The target was a bacterial ACT domain-containing protein.

Target sequence: MLLTSSYNMYFYVFFKNNTTGMFSRILNQIERFGFKVKSIEDISAFADKDYVEIYIHVVEDIGIAKKVENKIKKIIDVIDCQFILKIK

Starting nanobody, numbered sequentially along the chain: QVQLQESGGGLVQAGGSLRVSCAASGRTDSIFLMAWFRQAPGKEREFLAAMNRDGNAHYGDSVRGRFTISRDYAKNSVDLQLDGLRPEDTAVYYCAALGRDEDGGGVRIKAYWGQGTQVTVSS

The two are predicted to dock like this:
């Protein structure tokens, strides 16, 4: 059992930001399944001008992260998505 | 904990083709995405292609249907086929990977890079 107070929980998303509404489409999948979003952080693991990598910080793991991960992967121009835990 | 080794670079005439390959070793079970980039002198590093664990391929605009990413299961590698090469494709081609890196009770995303392989296209 993981204690949510000990971890920050994120969806990592790597995507091409070439159309209006990419952030909204990604966030919609996360929120429609019941995750509460705390913040969004841009990260630069690969650092490309047209490709974006973000962590979407969520309040808690509600047990369906793999389902939401798979839904996000199916969005056009999303390259990949990973649900991750980081120690505070 | 992941090492990437590129091969297949070289000199080719305009209009020609090359195949560059990337072999991963070490903790390869942690890798969820492999990608190719390139960098020419004086230019920013440029995304070319990526392949995730599901086998889905994604391409940058610059390749315009000329490059193809694939997995070679026999060699445990990810390859990039470069067709219709032009002098402006001259660059160092880098393999990269994203892996899930665990420490003590957390997971983070870590990027790994190869040393690069030179592709030179002569007119």

All structures and binding outcomes reported here were predicted by computation, not measured.

The first candidate changed the binder's histidine 58 to valine (CDR2) and alanine 111 to tyrosine (CDR3). His58 had touched target Ile79, and Ala111 target Ala45 and Phe46. Computed binding held about level, and the starting design remained the incumbent. Both replacements kept those contacts and Tyr111 added a hydrogen bond to target Glu53, while binder Leu33 traded target Phe46 for Ile79.

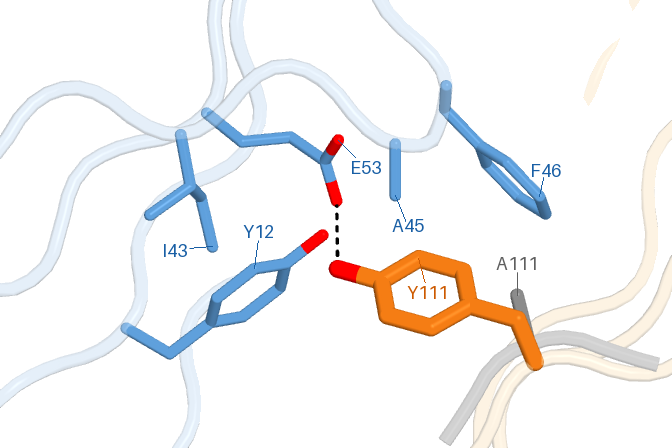
Alanine 111 to tyrosine near target Ala45, Phe46 and Glu53, with the old side chain gray, the new one orange and target residues blue. Dashes in these pictures mark polar contacts in a single prediction; the description keeps to bonds found in a majority of the models.

In CDR1, leucine 33 to methionine replaced a side chain resting against target Phe14 and Phe46. Computed binding went down, and the edit was dropped. Met33 kept Phe14 and reached Ile79 and Asp80 but left Phe46. Branched leucine may have fitted this aromatic patch better than flexible methionine.

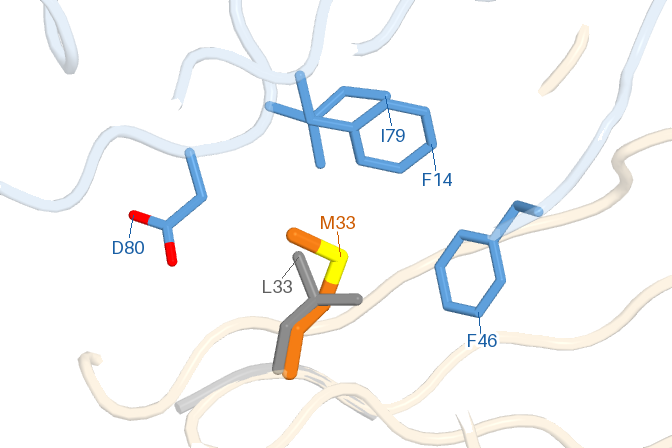
Leucine 33 to methionine, with target Phe14, Phe46, Ile79 and Asp80.

Asparagine 52 to histidine altered a CDR2 residue that hydrogen-bonded to the backbone of target Ile79 and touched Asp80. Computed binding fell steeply, and the edit was rejected. No reliable pose emerged, perhaps because the ring could not reproduce the short amide's bonding geometry.

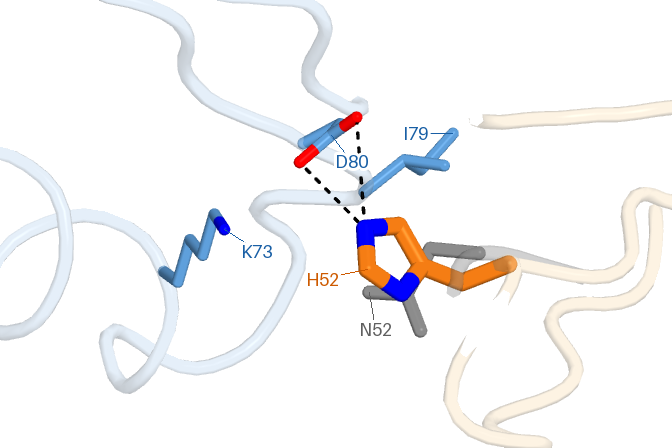
Asparagine 52 to histidine, with target Lys73, Ile79 and Asp80.

Glycine 105 to proline was paired with isoleucine 109 to phenylalanine, both in CDR3. Gly105 had grazed target Ile87, while Ile109 lay against target Tyr12, Tyr55 and Ile84. The pair sent computed binding far down and was discarded. The binder could not be placed with confidence; either a stiffened loop or a crowding ring could have been responsible.

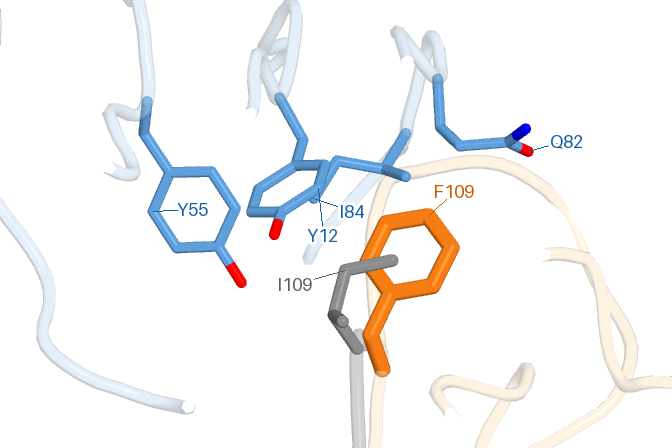
Isoleucine 109 to phenylalanine, overlaid on the incumbent's pose, with target Tyr12, Tyr55, Gln82 and Ile84.

Another candidate combined leucine 33 to alanine, at the target's Phe14 and Phe46, with asparagine 52 to glutamine, at its Ile79 and Asp80. Computed binding dropped sharply, and neither edit was kept. The pose was uncertain. Alanine offered less hydrophobic surface and glutamine may have overshot the backbone hydrogen bond, but their effects could not be separated.

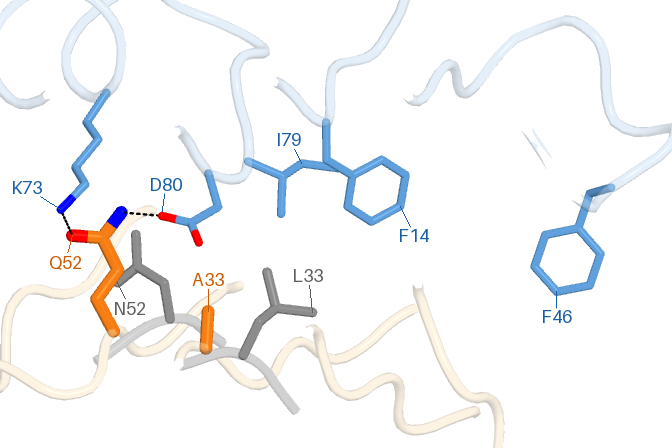
Asparagine 52 to glutamine and leucine 33 to alanine, with target Phe14, Phe46, Lys73, Ile79 and Asp80.

Asparagine 52 to methionine put a nonpolar side chain in place of the one bonded to target Ile79. A large fall in computed binding left the incumbent standing. There was no dependable pose, consistent with this site needing a compact hydrogen-bonding group.

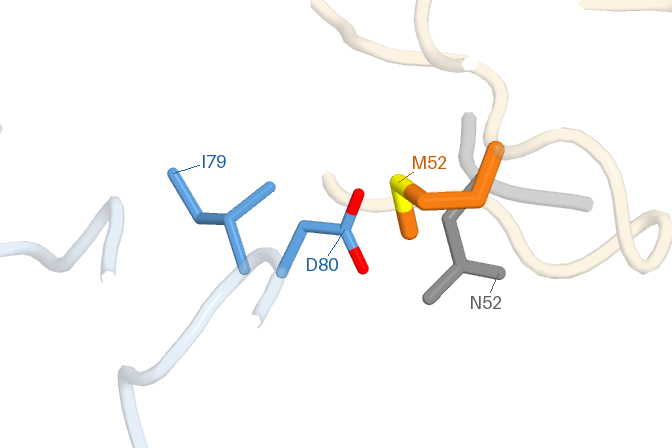
Asparagine 52 to methionine, with target Ile79 and Asp80.

In CDR3, aspartate 101 to valine accompanied valine 107 to threonine. Asp101 had no lasting target contact; Val107 touched target Ile84 and paired backbone to backbone with Leu85. Computed binding went up, and this candidate became the incumbent. Thr107 preserved those interactions, Val101 had no steady partner either, and binder Arg64 came near the like-charged target Lys16. The contacts did not explain the gain, and neither edit could be credited alone.

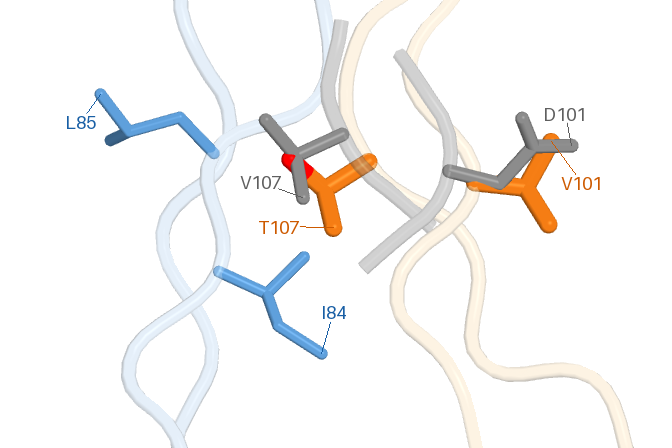
Valine 107 to threonine and aspartate 101 to valine, with target Ile84 and Leu85.

Leucine 98 to lysine changed a CDR3 residue lying against target Tyr12 and Phe46. Computed binding rose, and the edit joined the incumbent. Lys98 gave up Tyr12 but kept Phe46 and formed a salt bridge with Glu53. Lysine probably suited the site because its hydrocarbon stem could cover the ring while its tip reached the acid. Binder Phe47 also gained target Phe14 and Asp48, and Leu33 shifted from Phe46 to Ile79.

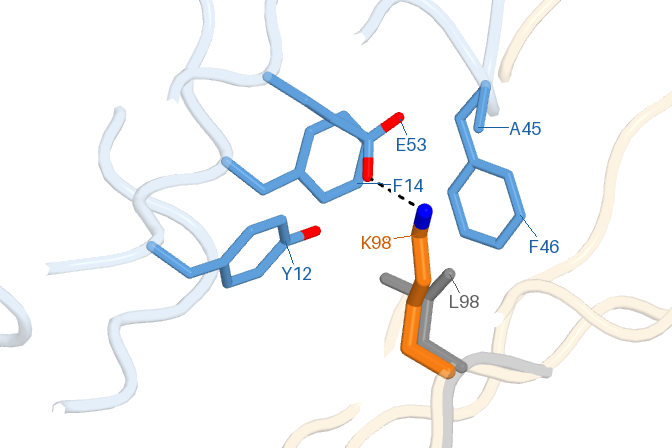
Leucine 98 to lysine, with target Tyr12, Phe14, Ala45, Phe46 and Glu53.

Asparagine 52 to tryptophan was tried with alanine 111 to phenylalanine. Asn52 bonded to the target's Ile79 backbone, whereas Ala111 now only brushed target Ala45 and Phe46. Computed binding went down heavily, and both edits were set aside. No trustworthy pose was found. Earlier results at position 52 made tryptophan the likelier cause, although it was not tested alone.

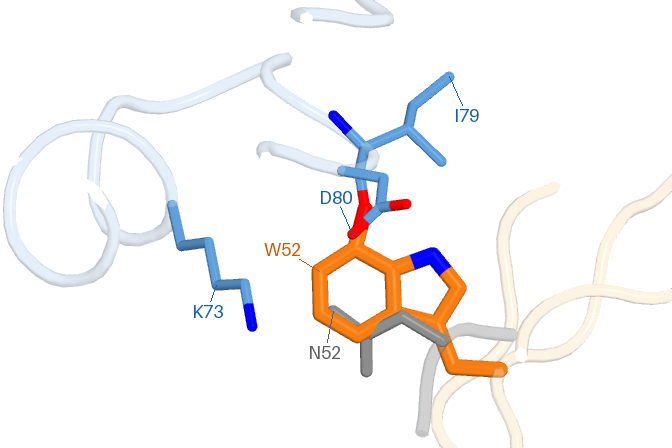
Asparagine 52 to tryptophan, with target Lys73, Ile79 and Asp80.

Phenylalanine 32 to tyrosine added a hydroxyl to a CDR1 ring touching target Tyr12, Asp80 and Gln82. The result was a large decrease in computed binding, so phenylalanine stayed. Tyr32 retained the same partners, although binder Phe47 lost target Phe14. The hydroxyl may have been poorly accommodated, but the contacts hardly explained so large a loss.

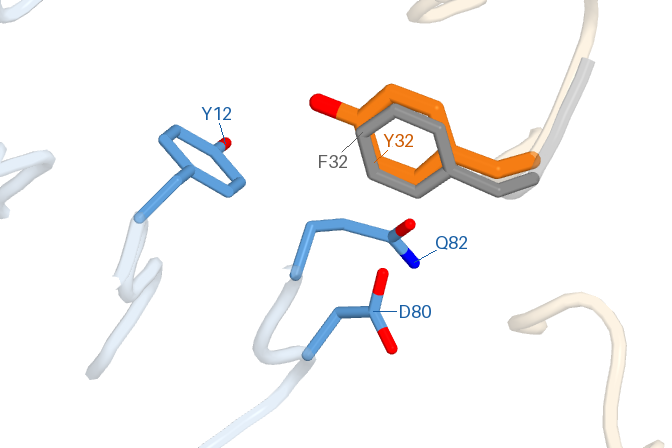
Phenylalanine 32 to tyrosine, with target Tyr12, Asp80 and Gln82.

Phenylalanine 32 to valine exchanged that same ring for a small branched side chain. Computed binding plunged, and the incumbent was retained. Val32 reached only target Gln82, and binder His58 lost a hydrogen bond to target Tyr51. Together, the two substitutions suggested a site closely matched to an unmodified phenyl ring.

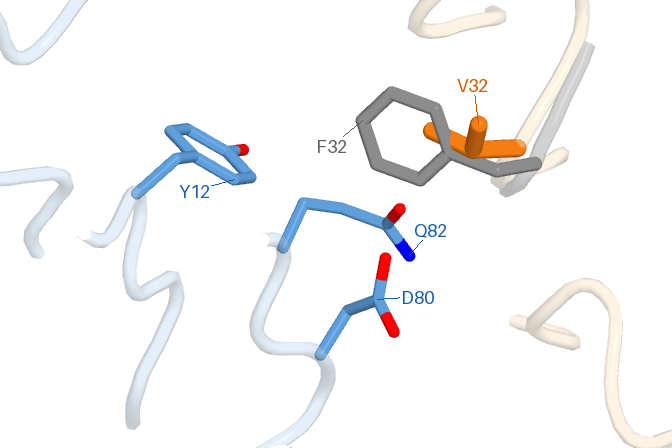
Phenylalanine 32 to valine, with target Tyr12, Asp80 and Gln82.

Alanine 96 to leucine enlarged a CDR3 residue touching target Phe46. Computed binding was essentially unchanged, and the edit was not adopted. Leu96 still met Phe46, and binder Glu44 gained target Ala47, but binder His58 lost target Tyr51. The added bulk seemed to be tolerated without benefit.

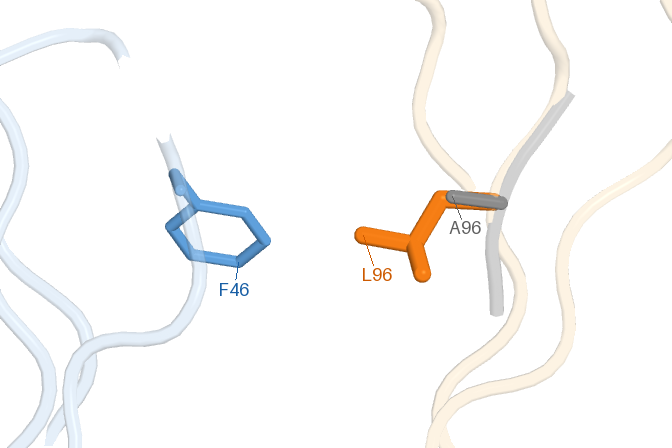
Alanine 96 to leucine, with target Phe46.

Threonine 107 to valine, a reversion, was combined with isoleucine 109 to valine. Thr107 had engaged target Ile84 and the Leu85 backbone, and Ile109 target Tyr12, Tyr55 and Ile84. Computed binding declined, and the pair was dropped. Both valines kept the side-chain contacts and made backbone hydrogen bonds, Val107 to target Tyr10 and Val109 to Tyr55. However, the Leu85 pairing disappeared, as did the bond from binder Asn52 to target Ile79. Those losses may have outweighed the gains, with neither edit individually to blame on this evidence.

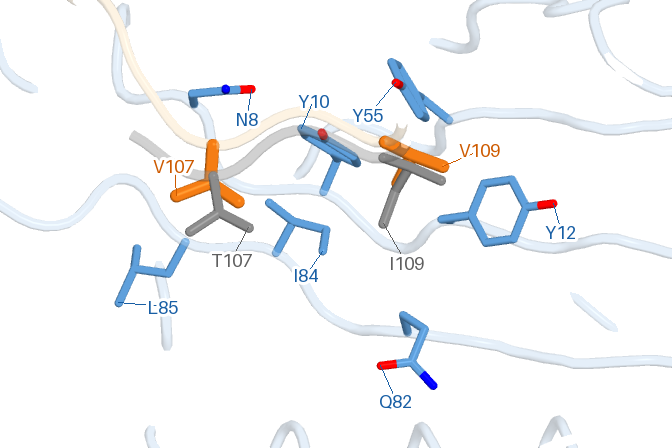
Isoleucine 109 to valine and threonine 107 to valine, with target Tyr10, Tyr12, Tyr55, Ile84 and Leu85.

Glycine 105 to valine added a side chain where the binder's backbone now hydrogen-bonded to that of target Ile87. Computed binding scarcely moved, and glycine was kept. Val105 made the same bond, which presumably did not depend on this side chain.

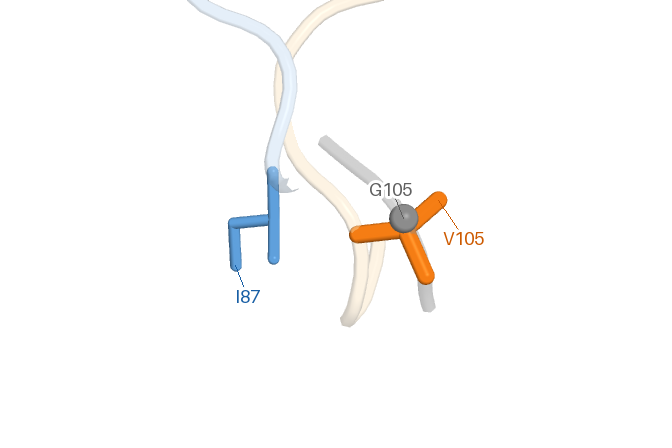
Glycine 105 to valine, with target Ile87.

Arginine 100 to proline and alanine 111 to proline were introduced together in CDR3. Arg100 had hydrogen-bonded to target Gln82 and the Phe83 backbone, while Ala111 skimmed target Ala45 and Phe46. Computed binding went far down, and the incumbent stood. Pro100 had no persistent contact and Pro111 touched Ala45. A new salt bridge from binder Arg108 to target Glu41 did not compensate. Losing the arginine's bonds probably mattered, though either proline could have distorted the loop.

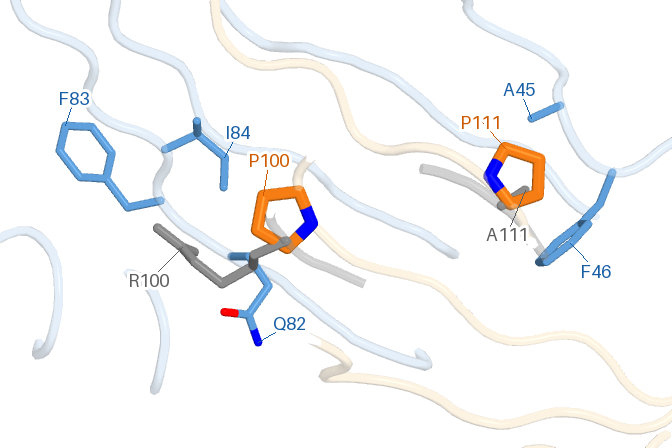
Arginine 100 to proline and alanine 111 to proline, with target Ala45, Phe46, Gln82, Phe83 and Ile84.

Glycine 106 to serine changed a CDR3 residue in only glancing contact with target Leu85 and Ile87. Computed binding increased, making this candidate the incumbent. Ser106 hydrogen-bonded to the Ile87 backbone, replacing the bond from binder Gly105. A small polar residue, less flexible than glycine, may have held the loop more securely against the target's strand.

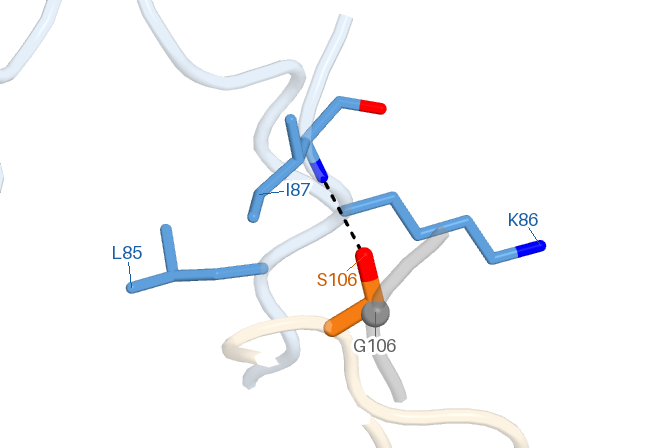
Glycine 106 to serine, with target Leu85, Lys86 and Ile87.

That candidate was the best overall, with a confidently modelled interface and computed binding far above the start. It carried leucine 98 to lysine, aspartate 101 to valine, glycine 106 to serine and valine 107 to threonine.

Final sequence: QVQLQESGGGLVQAGGSLRVSCAASGRTDSIFLMAWFRQAPGKEREFLAAMNRDGNAHYGDSVRGRFTISRDYAKNSVDLQLDGLRPEDTAVYYCAAKGRVEDGGSTRIKAYWGQGTQVTVSS

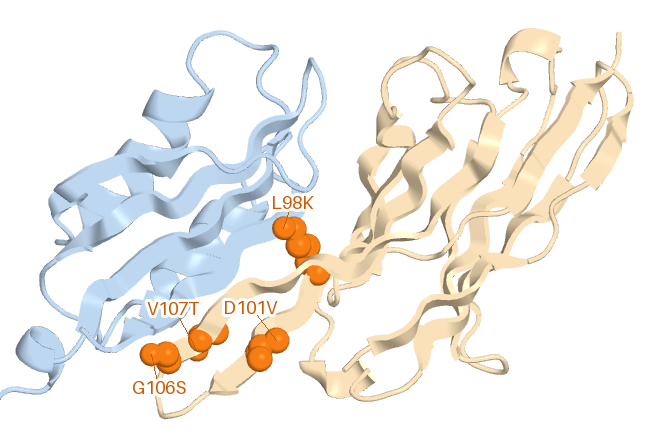
The whole final complex, with the target pale blue, the binder pale orange and side chains differing from the start as orange spheres.

The predictions favored a binder that covered the target's aromatic residues and hydrogen-bonded to its exposed backbone. On the binder, this meant phenylalanine at 32 against target Tyr12, leucine at 33 against Phe14, and asparagine at 52 for the Ile79 backbone. In CDR3, lysine at 98 served both target Phe46 and Glu53, while Arg100, Ser106, Thr107 and Ile109 engaged the target's strand from Gln82 to Ile87. Binder Phe37 and Trp113 against target Phe46, and salt bridges from binder Asp54 and Asp61 to target Lys73 and Lys16, were present but never varied. Extra bulk at binder positions 96 and 105 brought no predicted gain. The predictions argued against larger residues at 52, tyrosine or valine at 32 and methionine at 33, and, less conclusively, against prolines in CDR3 or resizing Ile109.